Target, the chemotaxis protein methyltransferase CheR from Gemmataceae (possibly a single domain): MTLVTVHTRPRVLCVDDNHDVADSAADLLDLHGFETRVCYDGQTALTLVVNFAPDICLIDLNMPGMDGDQVAAQLRDVGRPVVLVAVTAASDDRARRRIAAAGFDLHLVKPVDPRQLPTILTSIWPKMSEDAPGS

Starting binder, a nanobody: QLQLVESGGGLVQAGGSLRLSCTASGSVADMGWFRQGPGKEREFVAYIILSSGNTYYADSVKGRFTISRDNAKNTLYLQMNSLKSEDTAVYYCAAITESGGVYSMVWGKGTRVTVSS

Structure prediction before any mutation:
Amino acid sequence: MTLVTVHTRPRVLCVDDNHDVADSAADLLDLHGFETRVCYDGQTALTLVVNFAPDICLIDLNMPGMDGDQVAAQLRDVGRPVVLVAVTAASDDRARRRIAAAGFDLHLVKPVDPRQLPTILTSIWPKMSEDAPGS
Amino acid sequence: QLQLVESGGGLVQAGGSLRLSCTASGSVADMGWFRQGPGKEREFVAYIILSSGNTYYADSVKGRFTISRDNAKNTLYLQMNSLKSEDTAVYYCAAITESGGVYSMVWGKGTRVTVSS
Repeated sequence: MTLVTVHTRPRVLCVDDNHDVADSAADLLDLHGFETRVCYDGQTALTLVVNFAPDICLIDLNMPGMDGDQVAAQLRDVGRPVVLVAVTAASDDRARRRIAAAGFDLHLVKPVDPRQLPTILTSIWPKMSEDAPGS
Repeated sequence: QLQLVESGGGLVQAGGSLRLSCTASGSVADMGWFRQGPGKEREFVAYIILSSGNTYYADSVKGRFTISRDNAKNTLYLQMNSLKSEDTAVYYCAAITESGGVYSMVWGKGTRVTVSS
């Protein structure tokens, strides 16, 4: 058996001021091969981006005290690739324009079907595919 | 998979005009234009929500640029008038696809616009 490079589990940071929503998303993703962290405000998210180094951030756009698109702007300045996923109840013109202008890669409208979340994230993160480049 | 093909970039003198085009290979919910100037981050230029027809512009281009769409050709346009040297950038078409409450952003490869002074 040739030694095979072990790929790390994709890392997902779940950011939502609703604790049940954030915790449930993280638990579901952990069951499906992701390594997860949760936080409930934007300031903690900025700290965890450094310490946890997520591959994907799931961000509620309308957190009290710090707008999720403001958090996304700061996460873009970190200097490494991170997939930004907006999660909102809103899909009106204003929300869609804000999400696009902030540079999110994906926008999920609540409620998110929990059976689809691992598939959705796998589809947008090429390194999470089971066919990562090996020899 | 949705593909976006941009065209219409080129070299133009300050004060001149260009029209950019972007053809989408499939159904889209929204379309827009972004640009990346030398040494700068990619920035929003103009956006259209196809269902409402509402348009949005960055302040730096209001009154000079016009976004429009030809539904029959599935093509987005950016008419750029009164061009300035600061408009020099690679211009990217972007589109949003929607399926089951999931909105995904897709990018074109870009078309270069150079405005000479």

The site combines a target helix bearing D93, R96, R97, A100 and A101 with a strand running from L106 to V109. Binder residues between positions 30 and 56 face the helix, while binder residues 101 to 105 run along the strand, making backbone hydrogen bonds. Numbering is sequential along each chain and follows no antibody scheme. All structures and binding outcomes here are computed, and none is measured. Each trial modifies the incumbent, the best design so far.

## Trial 1: M105D

Q: Where does the M105D variant stand relative to the incumbent?

A: Far behind in predicted binding. Binder M105 rests on target A100 and makes a backbone hydrogen bond with target D105. The variant cannot be placed reliably, perhaps because aspartate removes nonpolar packing and brings negative charge beside that target aspartate.

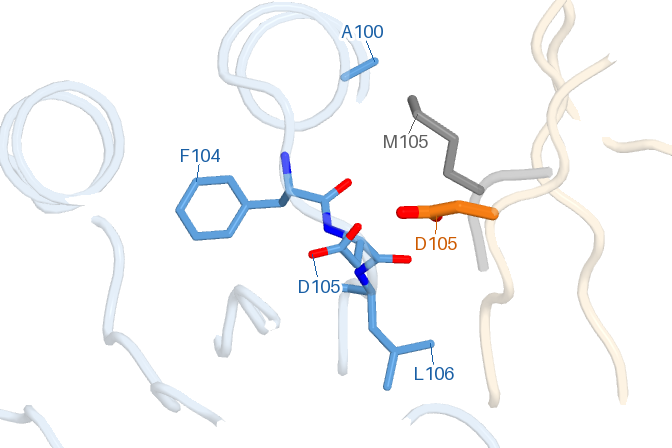
M105D overlaid on the earlier pose, with the old side chain gray, the new one orange, and target A100, F104, D105 and L106 blue. The close-ups each come from a single predicted structure, whose polar contacts are dashed; the text goes by what most predictions agree on, which may be fewer bonds.

## Trial 2: S104R

Q: Weaker or stronger: the binder with S104R?

A: Much stronger, by prediction. Serine only grazes target D105 and L106, whereas arginine lies against L106 and hydrogen-bonds to target S123. Its long stem and polar tip probably reach surface that serine cannot. The incumbent now carries S104R.

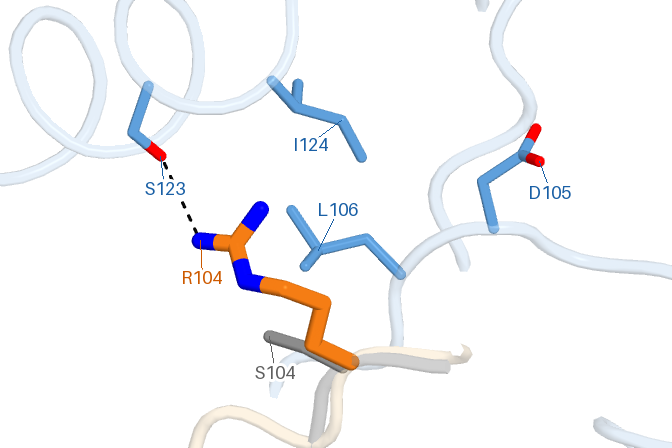
S104R with target D105, L106, S123 and I124.

## Trial 3: Y56F

Q: Does the Y56F variant bind more tightly or more loosely than the incumbent?

A: More tightly, the prediction says. Without its hydroxyl, the ring still meets target R97 and also settles against target D93, suggesting a closer fit to the helix. Elsewhere, binder R42 approaches the similarly charged target R76. Y56F joins S104R in the incumbent.

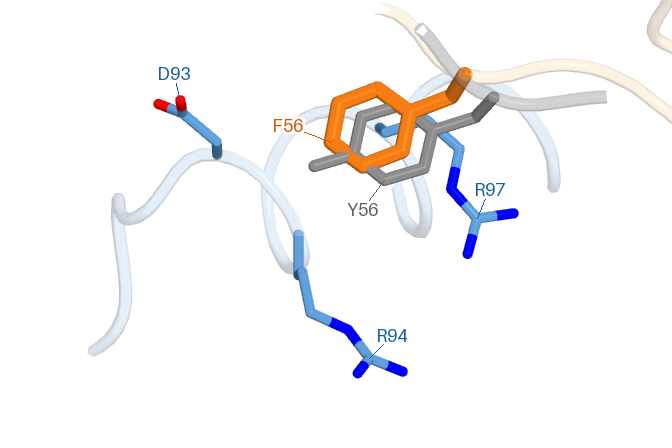
Y56F with target D93, R94 and R97.

## Trial 4: D30Y

Q: In which direction does D30Y shift affinity?

A: Downward; predicted affinity drops sharply. Binder D30 forms a salt bridge with target R96, which neutral tyrosine cannot replace. No dependable binding arrangement emerges, and either lost charge or added bulk could be responsible.

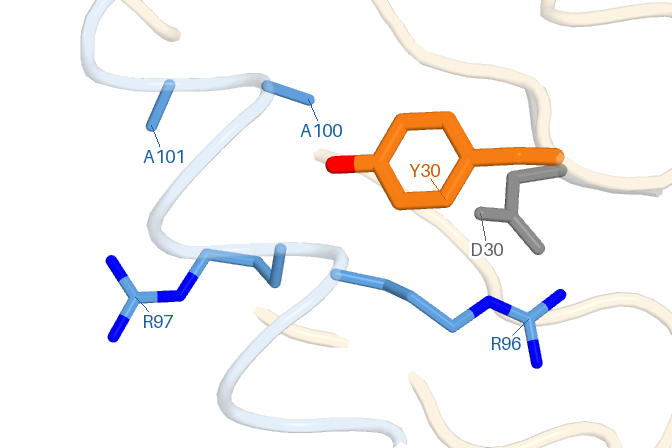
D30Y overlaid on the earlier pose, with target R96, R97, A100 and A101.

## Trial 5: Y103E

Q: Does Y103E give better affinity than the incumbent has?

A: No, far poorer predicted affinity. Binder Y103 nestles against target R96, H107 and V109, with a backbone hydrogen bond to H107. Glutamate might seem a partner for R96, but the variant's placement is uncertain. Charge apparently cannot replace the ring's packing.

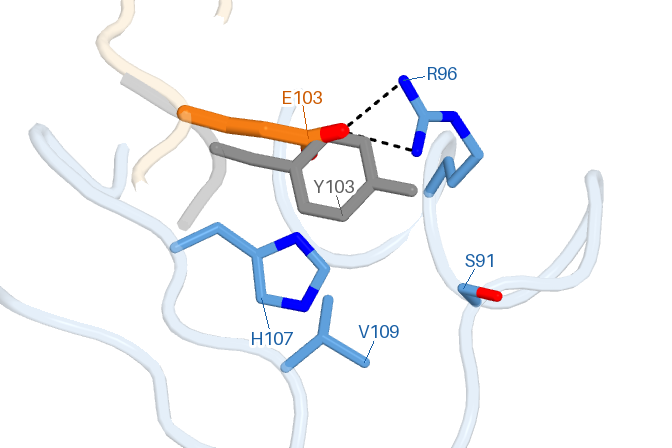
Y103E with target S91, R96, H107 and V109.

## Trial 6: A29L

Q: What does A29L do to the interaction?

A: It greatly loosens the modelled interaction. Leucine presses on target R96, which alanine only brushes, and binder Y103 gains contact with target S91. However, binder I49 leaves R96, and binder N54 loses its hydrogen bond to target D93. The extra bulk seems to disturb its neighbours.

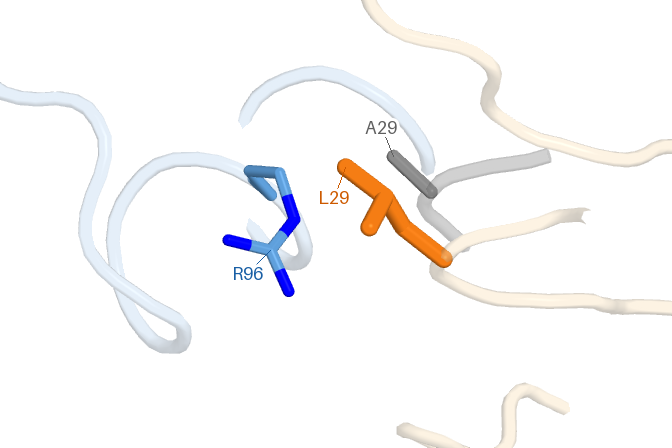
A29L with target R96.

## Trial 7: D30S

Q: Where does D30S place the binder relative to the incumbent?

A: Far behind in predicted binding, with no trustworthy placement. Serine is small, so crowding is an unlikely cause. Taken with D30Y, this points to the missing salt bridge to target R96.

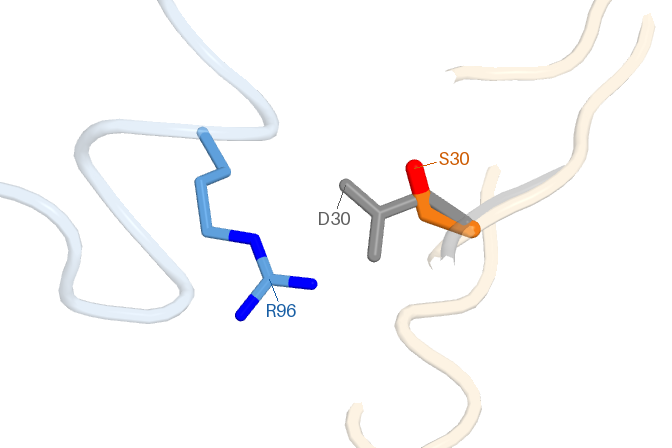
D30S overlaid on the earlier pose, with target R96.

## Trial 8: V102I

Q: Is the binder with V102I weaker or stronger?

A: Neither; predicted binding is about the same. Isoleucine touches the same hydrophobic patch as valine: target L106, L108 and I120. The extra carbon appears tolerated without adding anything useful, and the incumbent keeps V102.

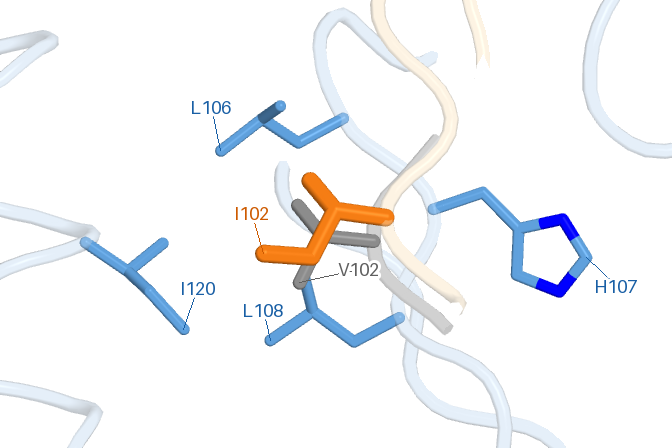
V102I with target L106, H107, L108 and I120.

## Trial 9: Y103W

Q: Does Y103W make binding tighter or looser?

A: Much looser, as computed. Tryptophan retains the contacts with target R96, H107 and V109, including the backbone bond, so these do not explain the drop. Nearby, binder R104 loses a contact it has in the incumbent with target I124, and binder M105 stops packing against target D105. The larger ring may shift this segment.

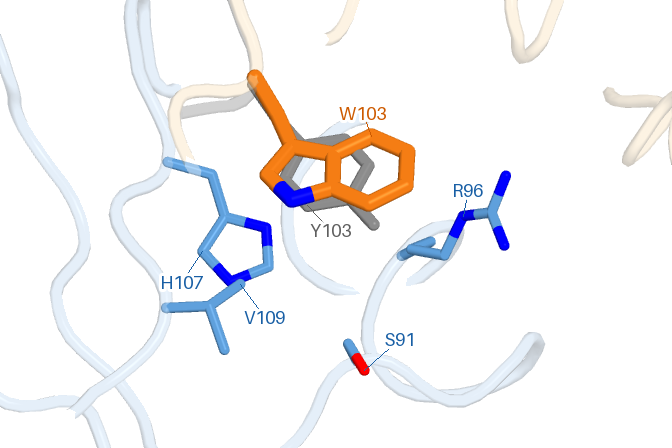
Y103W with target S91, R96, H107 and V109.

## Trial 10: Y103R

Q: Which way does Y103R move affinity?

A: Neither way; expected affinity is roughly unchanged. Arginine keeps the backbone bond and packing against target R96 and H107, but loses V109 and puts positive charge near R96. Binder M105 again loses its packing against target D105, so that loss alone cannot explain Y103W. A long, flexible side chain may fit where glutamate is too short and tryptophan too broad. Y103 stays.

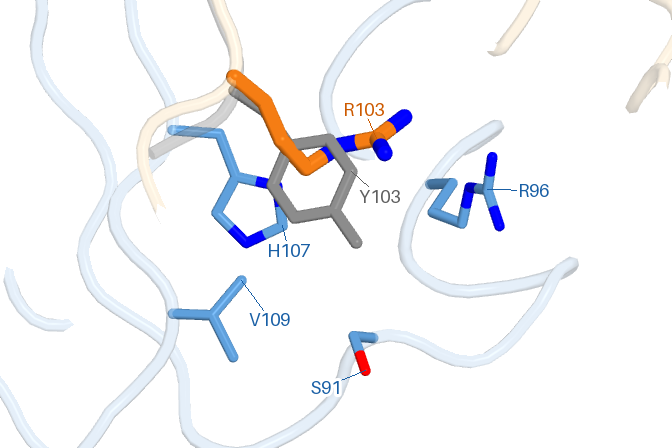
Y103R with target S91, R96, H107 and V109.

## Trial 11: M105D

Q: Does M105D give better affinity now that S104R and Y56F are present?

A: No, predicted affinity is far poorer. Methionine here lies against both target A100 and target D105, and the aspartate variant again lacks a reliable placement. The gains elsewhere apparently cannot offset an acid at this position.

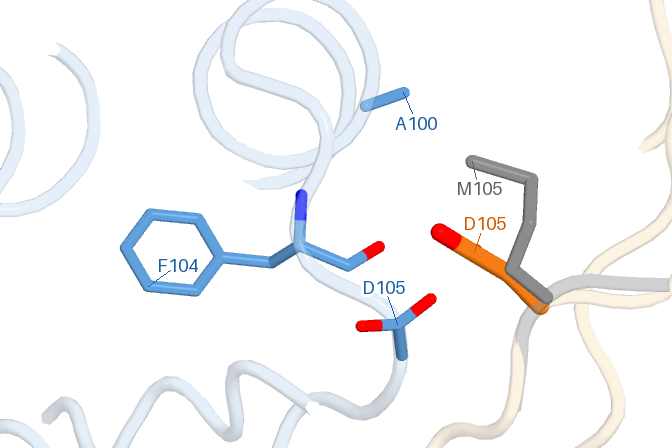
M105D with target A100, F104 and D105.

## Trial 12: A29Y

Q: How does A29Y affect the interaction?

A: It is predicted to loosen it severely. Alanine's faint contact with target R96 gives way to an uncertain complex. As with leucine, the likely problem is too little room.

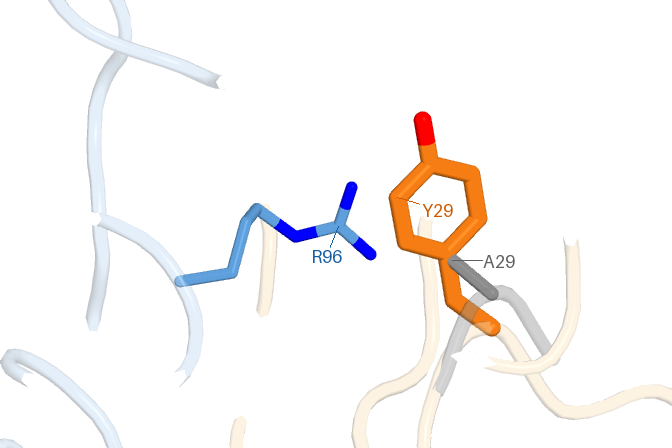
A29Y with target R96.

## Trial 13: I49F

Q: How does the I49F variant rank against the incumbent?

A: Far behind in computed binding. Binder I49 sits against target D93 and R96, while the variant finds no convincing fit. A rigid ring may be too large for this spot on the helix.

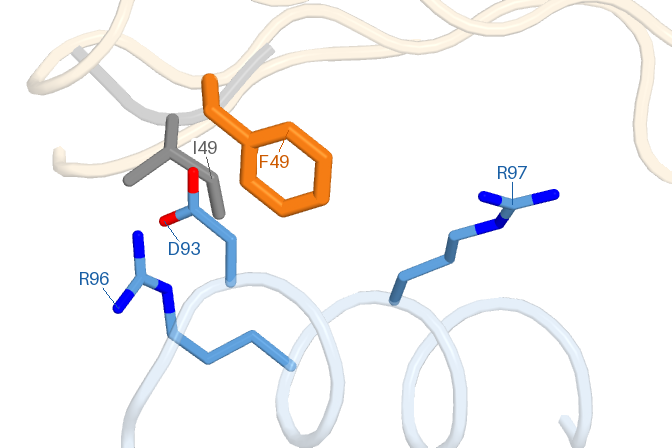
I49F with target D93, R96 and R97.

## Trial 14: N54F

Q: Weaker or stronger with N54F?

A: Much weaker, by prediction. Binder N54 hydrogen-bonds to target D93, and phenylalanine's side chain cannot. The complex is left poorly defined, plausibly because a bulky nonpolar group replaces a partner for that carboxylate.

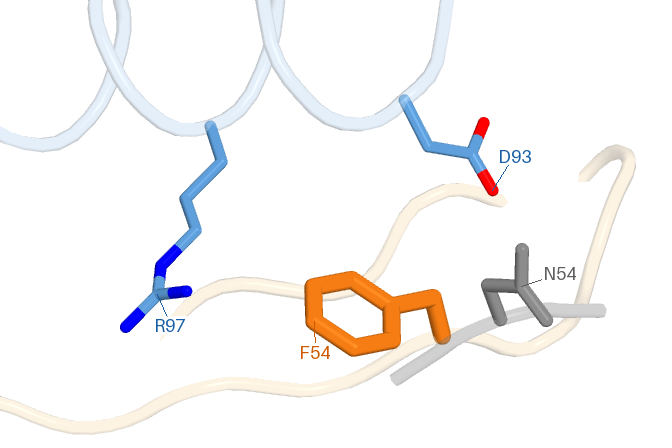
N54F with target D93 and R97.

## Trial 15: D30M

Q: Does the D30M variant hold the target more tightly or more loosely?

A: Far more loosely in the prediction, with no credible arrangement. Methionine is flexible but has no charge to pair with target R96. Aromatic, small polar and nonpolar replacements all fare badly, strengthening the case for the salt bridge.

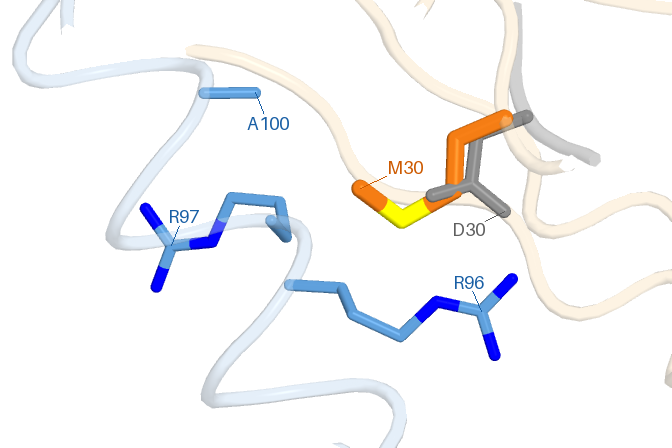
D30M overlaid on the earlier pose, with target R96, R97 and A100.

## Trial 16: S52G

Q: In which direction does affinity move with S52G?

A: Steeply downward, as modelled. Binder S52 hydrogen-bonds to target D93, whereas glycine makes no lasting target contact. The missing hydroxyl is the likely cause, though added backbone flexibility could contribute.

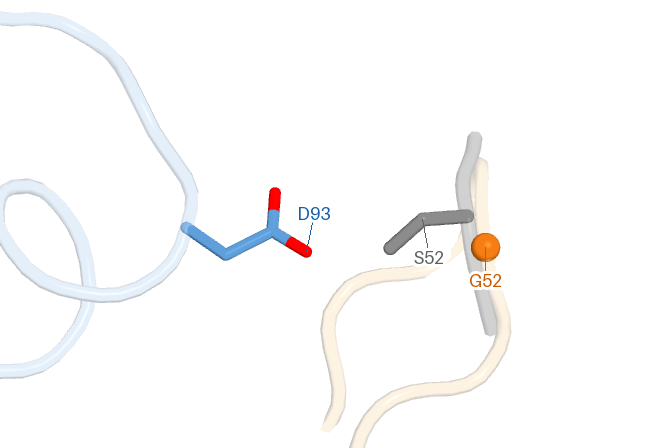
S52G with target D93.

## Trial 17: F56I

Q: Does F56I improve on the incumbent's affinity?

A: No, expected affinity is far poorer. Binder F56 covers target D93 and R97, but the isoleucine variant cannot be positioned with confidence. Since both tyrosine and phenylalanine are accommodated, a flat ring probably matters more than hydrophobicity alone.

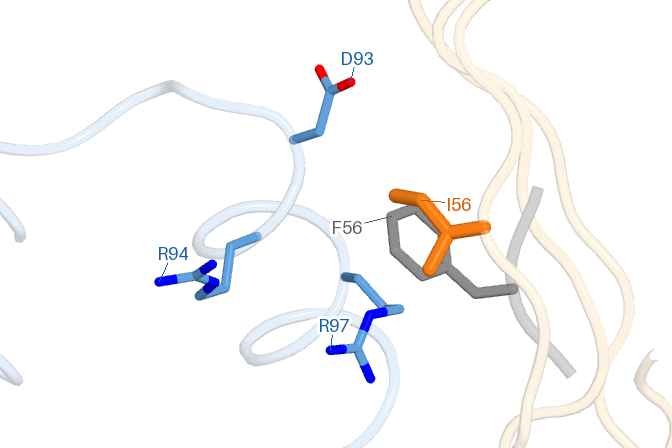
F56I with target D93, R94 and R97.

## Trial 18: I49Y

Q: What happens to the interaction with I49Y?

A: It loosens greatly in the prediction. Isoleucine's packing against target D93 and R96 gives way to an unresolved fit. Tyrosine offers a hydroxyl to these charged residues yet ranks far behind, like phenylalanine, again suggesting that a ring does not fit.

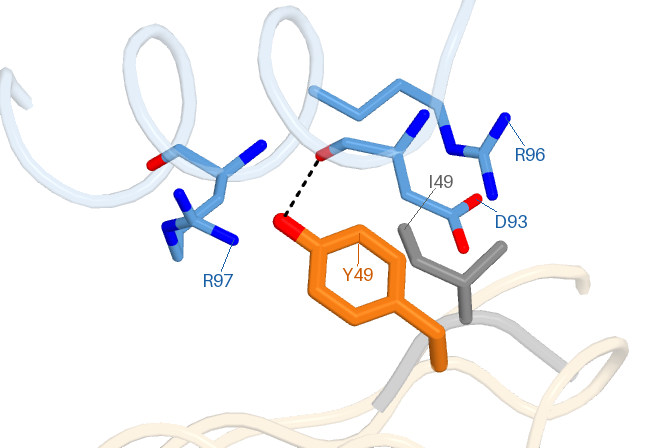
I49Y with target D93, R96 and R97.

## The resulting design

The best design carries S104R/Y56F. Its predicted binding is far better than the starting binder's, and its interface is modelled with confidence.

Final sequence: QLQLVESGGGLVQAGGSLRLSCTASGSVADMGWFRQGPGKEREFVAYIILSSGNTFYADSVKGRFTISRDNAKNTLYLQMNSLKSEDTAVYYCAAITESGGVYRMVWGKGTRVTVSS

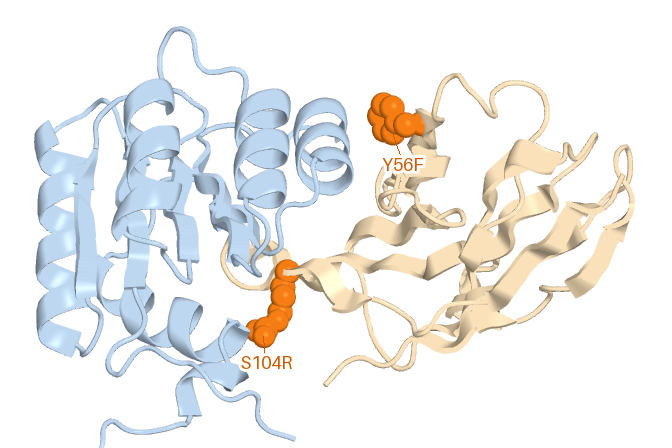
The whole final complex, with the target pale blue, the binder pale orange, and the S104R/Y56F side chains as orange spheres.

## What this target wants

Along the helix, the predictions favor aspartate at binder position 30 to pair with target R96, and the hydrogen-bonding binder residues S52 and N54 facing target D93. They prefer a small residue at binder position 29, isoleucine over a ring at 49, and an aromatic ring at 56, with phenylalanine the best tried. Binder F34, F44 and Y47 cover the area around target R97, A100 and A101, though no trial varies them.

Along the strand, the favored design keeps backbone hydrogen bonds from binder positions 101, 103 and 105. Valine or isoleucine suits 102, tyrosine or arginine suits 103, and methionine suits 105. Arginine at 104, which rests on target L106 and I124 in the final complex, gives the largest predicted gain.

The predictions argue against added bulk at binder positions 29 and 49, acids at 103 and 105, tryptophan at 103, losing the ring at 56, and removing the polar partners of target D93 and R96.